The binder covers a patch of the target built mostly from strand residues, where greasy side chains sit beside acidic ones and an arginine, with a loop at the edge. The target is a DUF6520 family protein from Empedobacter, and the binder is a nanobody, which reaches it through three loops: CDR1, CDR2 and CDR3. All structures and effects described here are a structural model's predictions: plausible, but not verified by experiment.

Target sequence: MKTNFKQIILPAVIIMMGTGAAFATNQAKQNESKLAIVPGYIYNTELKSCEEVRMCSTEGNEICTLNDLPTGQQVFDLNNPGEFNTCSTILFKP
Starting binder sequence: DVQLVESGGGLVQPGGSLRLSCAASESTLGYYAMAWYRQGPGEQRELVAVIYVRGRTNYADSVKGRFTISRDNAKNMVYLLMSNLRPEDTAVYYCNRYYSTPWGQGTQVTVSS

Modelled complex:
Amino acid sequence: MKTNFKQIILPAVIIMMGTGAAFATNQAKQNESKLAIVPGYIYNTELKSCEEVRMCSTEGNEICTLNDLPTGQQVFDLNNPGEFNTCSTILFKP
Amino acid sequence: DVQLVESGGGLVQPGGSLRLSCAASESTLGYYAMAWYRQGPGEQRELVAVIYVRGRTNYADSVKGRFTISRDNAKNMVYLLMSNLRPEDTAVYYCNRYYSTPWGQGTQVTVSS
């Protein structure tokens, strides 16, 4: 039985039930369940490039910082996926 | 505050191998990119290797192919396996979260005949 990328969904079923369930789950809370743990970045002015430093959350109550304190250096997401020249999208403590 | 303790340094002959260890006091190490740095006699501290949260690695050119950084998040450990050591690898080696301060005491590696 194939697992849709290592996910065991239901028994000897093919794509129909696995993919269907995944799509339905996906659409039910897509925008509001986008809480995700993602890489966070800081901008290095010497390299003119954003450098991954820790994981942060896309949602939360406190900003993501290097030392987990609100006064620490803030850690951001890339403004555009795959473009490492700007990172100012706000992320939160995971 | 996370405490990081380096160990595993020592005296080794050229061509030898050593594995450095970095132990963290807190269980959240897996959320951070981790790095090894070194400072040789009369030199500035330099980045040696980085391991990112999802396991990608990056190395200084001077150590590529000889050093391997790895991590065991369940044990809160980071390692630096150093192979084919050369006298110019002689330095105090430090482990830290990438881009973070302050520094620990480090562990001395001396490569000498």
């Amino acid at each position: 039985m194939k697992t849709n990328f290592k996910q065991i969904i239901l028994p000897a079923v093919i794509i129909m039930m696995g993919t269907g369930a995944a799509f339905a789950t996906n659409q039910a809370k897509q925008n509001e369940s986008k809480l995700a743990i993602v890489p966070g970045y800081i901008y290095n002015t010497e390299l003119k490039s954003c450098e991954e430093v820790r994981m942060c959350s896309t949602e939360g109550n406190e900003i993501c910082t290097l030392n987990d304190l609100p006064t620490g250096q803030q850690v951001f997401d890339l403004n555009n996926p795959g473009e490492f020249n700007t990172c100012s999208t706000i992320l939160f403590k995971p | 505050d996370v405490q990081l303790v380096e160990s595993g340094g020592g005296l080794v002959q050229p061509g030898g191998s050593l594995r450095l260890s970095c132990a963290a006091s807190e269980s959240t190490l897996g959320y951070y990119a981790m790095a090894w740095y070194r400072q040789g006699p009369g030199e500035q501290r330099e980045l040696v290797a980085v391991i990112y949260v999802r396991g990608r690695t990056n190395y200084a050119d001077s150590v590529k192919g000889r050093f391997t950084i790895s991590r065991d998040n369940a044990k809160n450990m980071v390692y630096l396996l150093m192979s084919n050591l050369r006298p110019e690898d002689t330095a105090v080696y430090y482990c830290n979260r990438y881009y973070s301060t302050p520094w620990g005491q480090g562990t001395q590696v001396t490569v000498s005949s």

Residues are numbered sequentially along each chain. In the starting model, CDR1 lays Y31 against the target's M55 and P94, Y32 against its R54, and A33 against its V53. CDR2 brings Y52 to the target's E52, V53 to its M55 and R54 to its P39. In CDR3, Y98 hydrogen-bonds to the target's E51, while Y99 reaches I42, N44, E51 and V53. For each candidate, try guessing the answer before reading on.

## A33S + Y59K

What happens when CDR1 gains a small hydroxyl and CDR2 swaps a tyrosine for a lysine? A33 pairs backbone to backbone with the target's V53 and rests against it; Y59 has no steady target contact.

The pair is predicted to be advantageous, and this candidate becomes the current lead. S33 keeps the old contacts and adds a side-chain hydrogen bond to the backbone of the target's E52. The binder's V53 and R54 also settle against E52. The new hydroxyl probably helps, but Y59K came along too, still without a contact, so the credit stays shared.

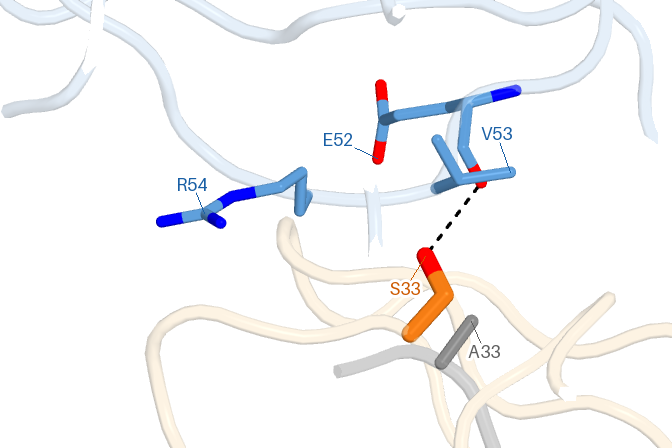
Close-up of A33S with target residues E52, V53 and R54; the old side chain is gray, the new one orange and the target blue. Throughout, dashed lines are the polar contacts of just the one model drawn; the text follows the consensus of the predictions, so the two can differ.

## Y98T + Y99D

Can CDR3 give up two neighboring tyrosines? In the current lead, Y98 hydrogen-bonds to the target's E51 and lies against it, while Y99 hydrogen-bonds to N44 and touches E51 and V53.

The calculation strongly disfavors this candidate, and the current lead stays. The model offers no reliable placement for either new residue. Neither has an aromatic ring, so lost contact surface is a likely reason.

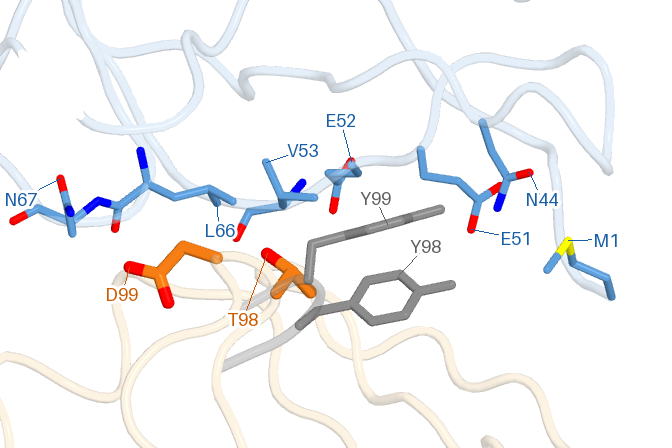
Close-up of Y98T and Y99D, laid onto the earlier pose, with target residues M1, N44, E51, E52, V53, L66 and N67.

## Y98N + Y99R

Would longer polar side chains serve better at the same two sites? The starting contacts are unchanged: Y98 on the target's E51, Y99 on its N44, E51 and V53.

This pair, too, is predicted to be highly damaging, so the current lead is kept. Again, neither position can be placed with confidence. Both newcomers can hydrogen-bond but neither is aromatic, which suggests that polarity alone doesn't replace tyrosine here.

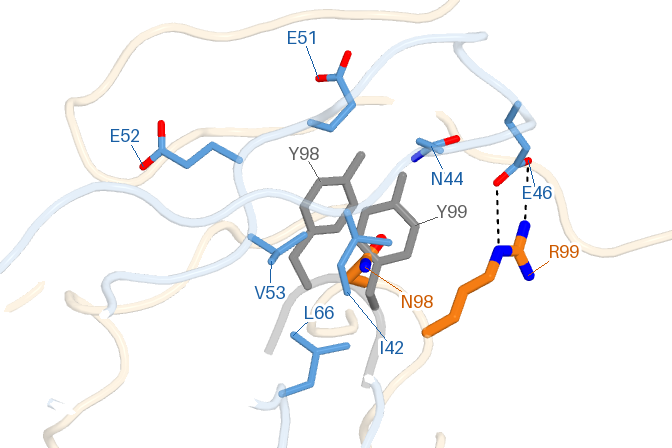
Close-up of Y98N and Y99R with target residues I42, N44, E46, E51, E52, V53 and L66.

## S33D + Y98T

How does an acid fare in place of S33, with threonine at Y98? S33 bonds to the backbones of the target's E52 and V53, and Y98 holds E51.

The mutations are predicted to destabilize the complex severely, and the current lead remains. Their new contacts can't be modelled reliably. Aspartate brings negative charge near the target's acidic E52, a plausible source of repulsion, though Y98T may be just as responsible.

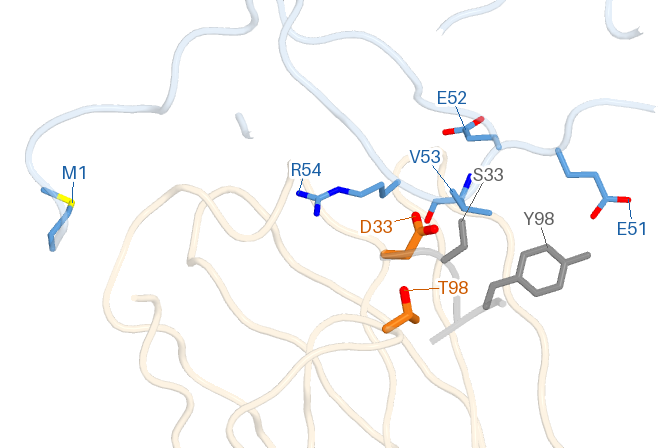
Close-up of S33D and Y98T with target residues M1, E51, E52, V53 and R54.

## R54Y + N58L

Can an aromatic ring stand in for a positive charge in CDR2? The binder's R54 lies against the target's P39 and E52, and its backbone hydrogen-bonds to E52. N58 has no steady contact.

The calculation disfavors this candidate by a wide margin; the current lead is not replaced. The pose shifts, Y54 keeps only a marginal touch on the target's E52, and L58 finds the target's F5. Losing a positive charge beside an acid probably hurts, though the two mutations aren't separated.

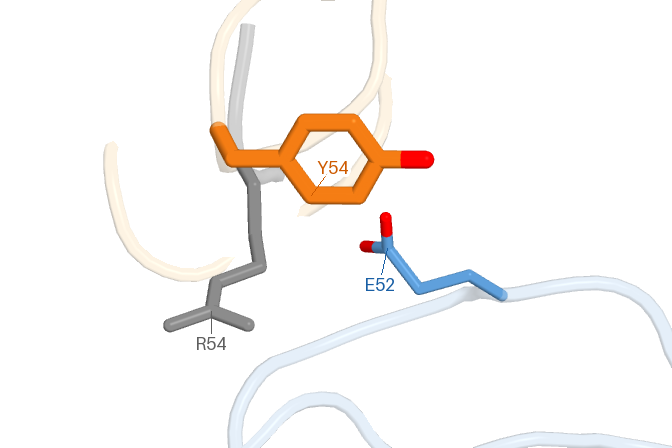
Close-up of R54Y, with the old binder laid onto the new pose and target residue E52 drawn.

## Y32A + Y98F

What if one tyrosine loses its ring and another only its hydroxyl? Y32 hydrogen-bonds to the target's R54 and D68 and covers R54; Y98 bonds to E51 and lies against it.

This is predicted to be very damaging, leaving the current lead in place. The model can't settle either new residue. Phenylalanine keeps the ring but cannot make a side-chain hydrogen bond to E51, and alanine removes most of Y32's surface; either loss could matter.

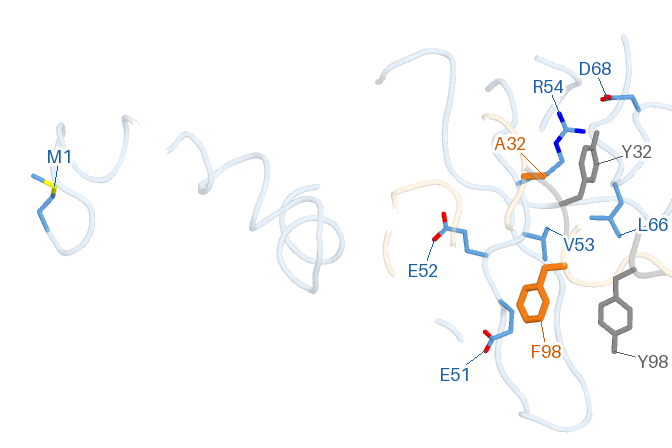
Close-up of Y32A and Y98F with target residues M1, E51, E52, V53, R54, L66 and D68.

## Y31W + Y98N

Is there room for a larger ring at Y31, with asparagine at Y98? Y31 pairs through its backbone with the target's M55 and rests on M55 and P94, while Y98 holds E51.

The complex is predicted to be strongly destabilized, and the current lead carries on. No dependable contacts emerge for W31 or N98. Tryptophan's extra bulk may fit poorly, but Y98N could account for the loss by itself.

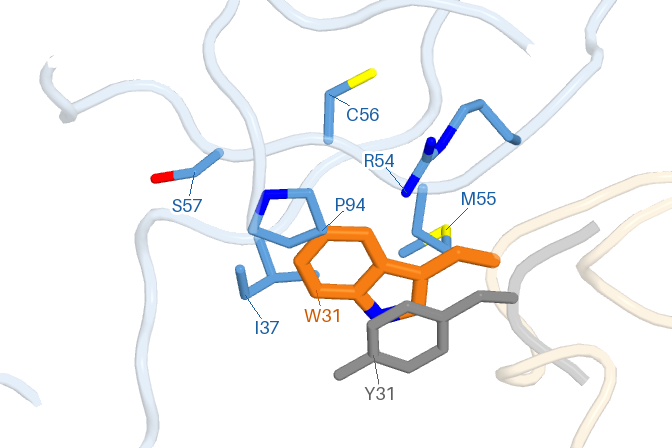
Close-up of Y31W, laid onto the earlier pose, with target residues I37, R54, M55, C56, S57 and P94.

## Y32H + Y52R

Does a positive charge facing acids pay off if Y32 also becomes histidine? Y32 bonds to the target's R54 and D68; Y52 hydrogen-bonds to E51 and rests on E52.

The answer is a heavily disfavored candidate, and the current lead holds. R52 does form a salt bridge with the target's E51 and a hydrogen bond to E52's backbone. But the pose shifts, H32 keeps only its contact with the target's R54, and the binder's V53 and R54 lose contacts with E52. The new charge pairing apparently doesn't repay those losses.

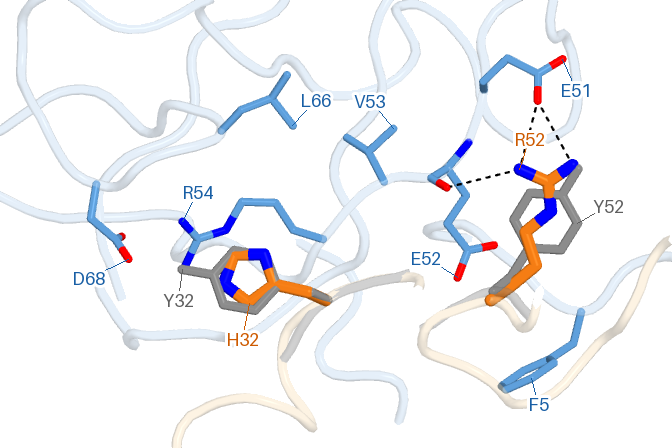
Close-up of Y32H and Y52R with target residues F5, E51, E52, V53, R54, L66 and D68.

## Y32R + R54Y

What follows when an arginine enters CDR1 as another leaves CDR2? Y32 covers the target's R54 and bonds to it and D68; the binder's R54 touches P39 and E52.

The exchange is predicted to be badly damaging, so the current lead survives. Neither new side chain has a trustworthy position. R32 would place positive charge near the target's own R54, a likely repulsion, while R54Y removes charge near E52.

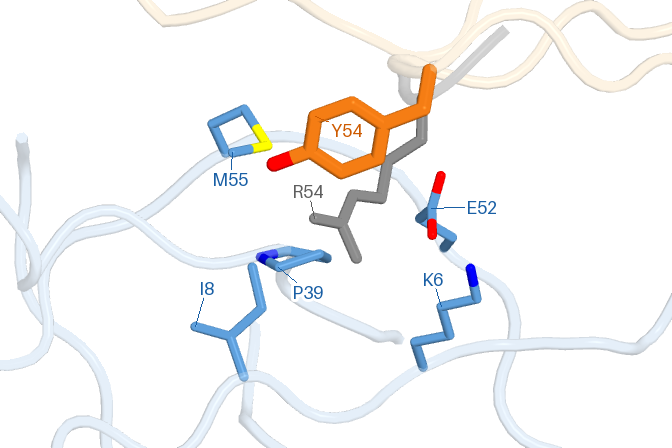
Close-up of R54Y, laid onto the earlier pose, with target residues K6, I8, P39, E52 and M55.

## Y52R + T57K

How does Y52R behave with Y32 left intact? Y52 hydrogen-bonds to the target's E51 and rests on E52; T57 has no steady contact.

The calculation disfavors it, plainly but less severely than the candidates since the first, and the current lead stays. R52 gains a salt bridge with the target's E51 and still rests on E52, K57 touches nothing steadily, and the pose shifts. These contacts don't explain the setback.

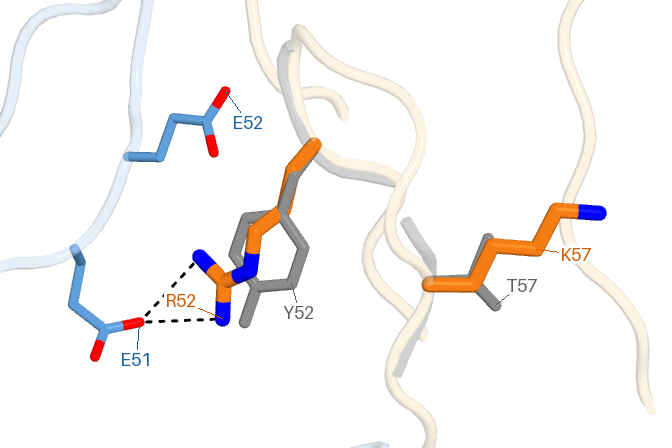
Close-up of Y52R and T57K, with the old binder laid onto the new pose and target residues E51 and E52 drawn.

## S33H + R97F

Can S33 grow into a histidine while R97 becomes phenylalanine? S33 bonds to the backbones of the target's E52 and V53; R97 only grazes L66.

The pair is predicted to be severely damaging, and the current lead stands. Both new residues lack a reliable pose. Histidine is much bulkier than serine and may not fit so close to the strand, though R97F can't be cleared.

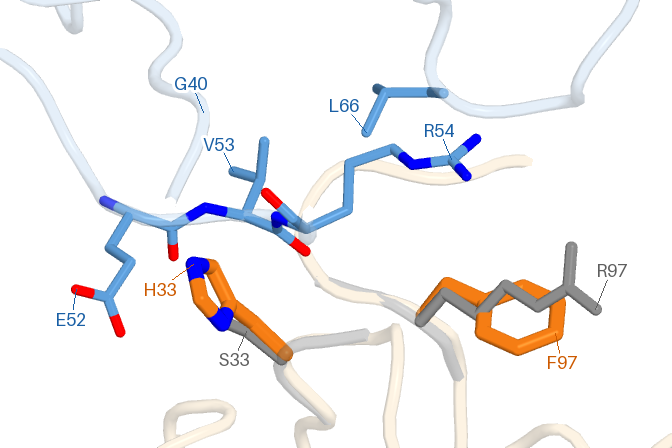
Close-up of S33H and R97F, laid onto the earlier pose, with target residues G40, E52, V53, R54 and L66.

## R54H + Y99I

Will a smaller ring at R54 and a greasy side chain at Y99 be accepted? The binder's R54 touches the target's P39 and E52; Y99 bonds to N44 and lies on E51 and V53.

They are predicted to destabilize the complex greatly, so the current lead is retained. After a shift in pose, H54 still meets E52 but loses P39 and the backbone bond. I99 keeps E51 and V53, yet its nonpolar side chain can't hydrogen-bond to N44, a likely part of the cost.

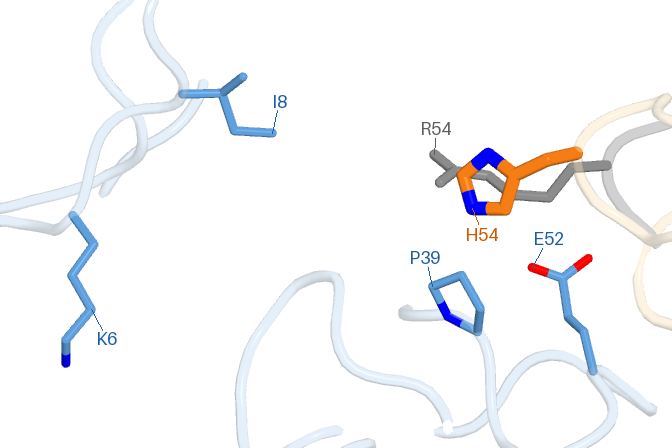
Close-up of R54H with target residues K6, I8, P39 and E52.

## Y32T + V53H

What does a polar ring do at the binder's V53, with threonine at Y32? That valine nestles among the target's E52, R54 and M55 and bonds to E52 through its backbone; Y32 holds R54 and D68.

The calculation comes down hard against it, and the current lead is unchanged. The model is unsure where either residue goes. Threonine offers far less surface than tyrosine, which may be enough to weaken the predicted interface, but the share due to V53H is unknown.

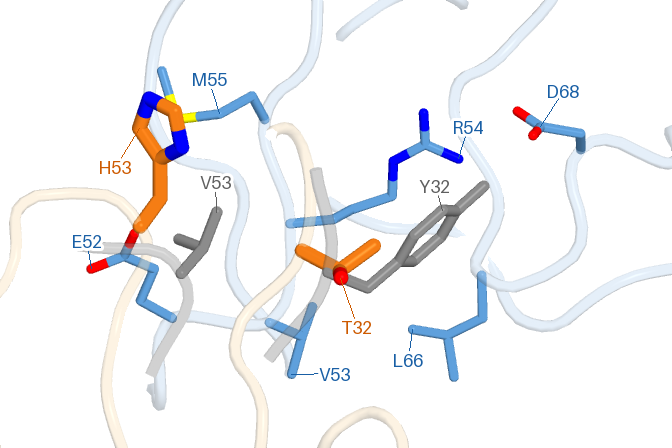
Close-up of Y32T and V53H with target residues E52, V53, R54, M55, L66 and D68.

## V53L + R56D

And if the binder's V53 becomes a slightly larger greasy residue, while R56 turns acidic? V53 has the contacts just described; R56 has no steady one.

This candidate is predicted to be advantageous and becomes the current lead. L53 keeps its neighbors and adds the target's P39, while Y52 now lies against E51 too. In exchange, Y31 leaves P94, Y32 loses its bond to D68 and the binder's R54 leaves P39. Leucine's extra greasy surface probably helps, but R56D, still without a contact, isn't ruled out as a contributor.

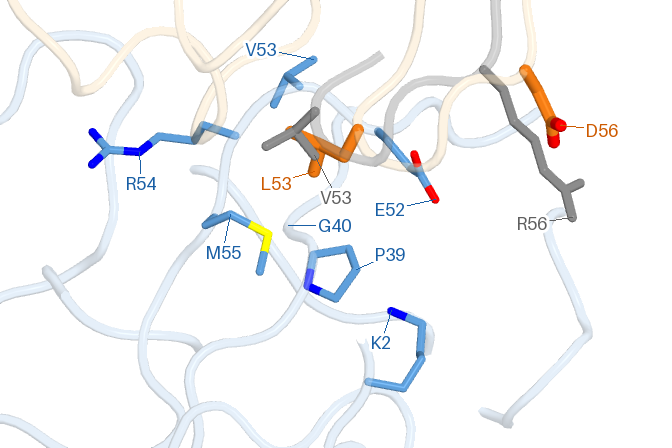
Close-up of V53L and R56D with target residues K2, P39, G40, E52, V53, R54 and M55.

## Y32K + L53W

Does still more bulk at L53 help, with lysine at Y32? L53 now touches the target's P39, E52, R54 and M55; Y32 rests on R54.

The two are predicted to be profoundly damaging, and the current lead is kept. Neither can be placed confidently. Tryptophan may be too large for the space leucine fills, and K32 would bring positive charge toward the target's R54.

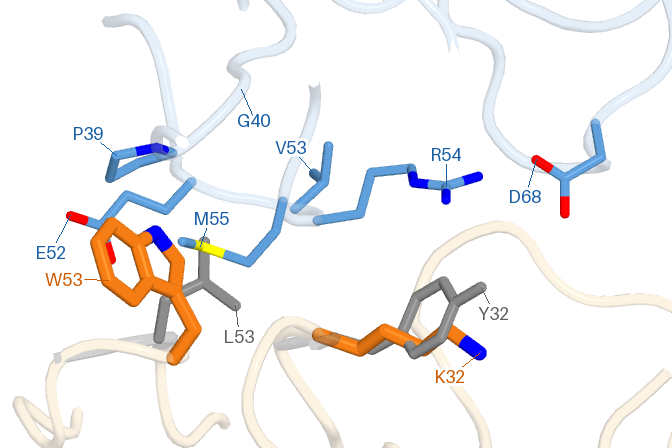
Close-up of Y32K and L53W, laid onto the earlier pose, with target residues P39, G40, E52, V53, R54, M55 and D68.

## Y32A + Y98R

Could an arginine at Y98 pair with the target's E51 while Y32 shrinks to alanine? Y98 bonds to E51 and lies against it; Y32 covers R54.

The calculation strongly disfavors the candidate, and the current lead remains. No firm contacts can be assigned to either residue. Opposite charge at E51 evidently doesn't rescue the pair, perhaps because both tyrosine rings are gone.

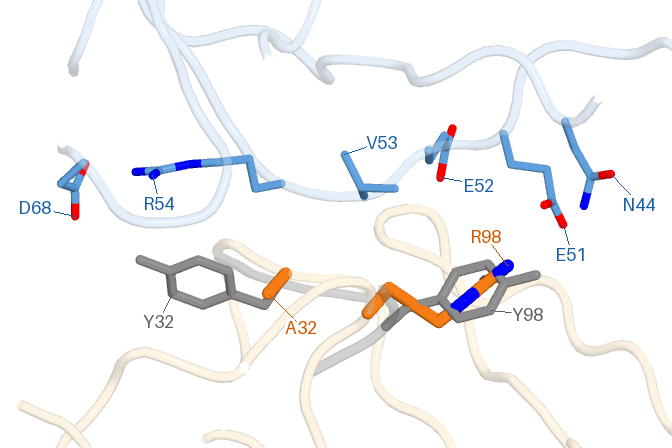
Close-up of Y32A and Y98R, laid onto the earlier pose, with target residues N44, E51, E52, V53, R54 and D68.

## The final design

The best design carries A33S, Y59K, V53L and R56D. Together they are predicted to be strongly advantageous over the start, with moderate confidence in the modelled interface.

Final binder sequence: DVQLVESGGGLVQPGGSLRLSCAASESTLGYYSMAWYRQGPGEQRELVAVIYLRGDTNKADSVKGRFTISRDNAKNMVYLLMSNLRPEDTAVYYCNRYYSTPWGQGTQVTVSS

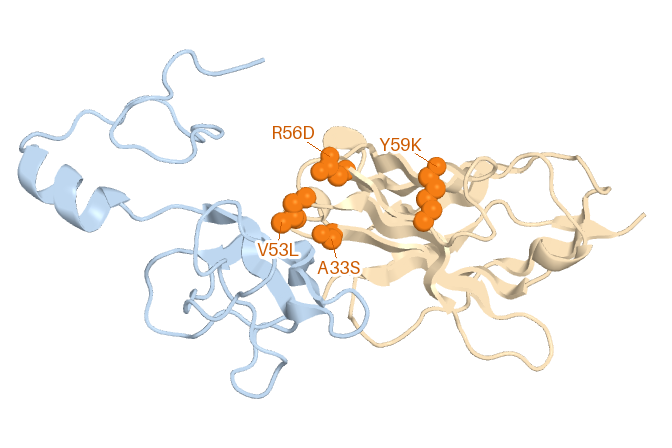
The whole final complex, with the target in pale blue, the binder in pale orange and the side chains changed from the start as orange spheres.

## What this target wants from a binder

The predictions favor tyrosine at 32, 98 and 99. At 98, the ring and hydroxyl together suit the target's E51; at 99, they suit N44, E51 and V53; at 32, a broad ring covers R54. Every replacement tried at these positions fares badly, but always alongside another mutation, so each one's share is uncertain.

Position 33 favors something small with a hydroxyl, near the target's E52 and V53; acidic or bulky replacements are best avoided. Position 53 favors a mid-sized greasy side chain among P39, R54 and M55: leucine appears to suit it, while histidine and tryptophan appear only in disfavored pairs. Keeping arginine at 54, beside the target's E52, and tyrosine at 31 and 52 is the safer choice, though none of these is tested alone. The broader lesson is that a new salt bridge, like the one from R52 to the target's E51, doesn't guarantee a better predicted complex.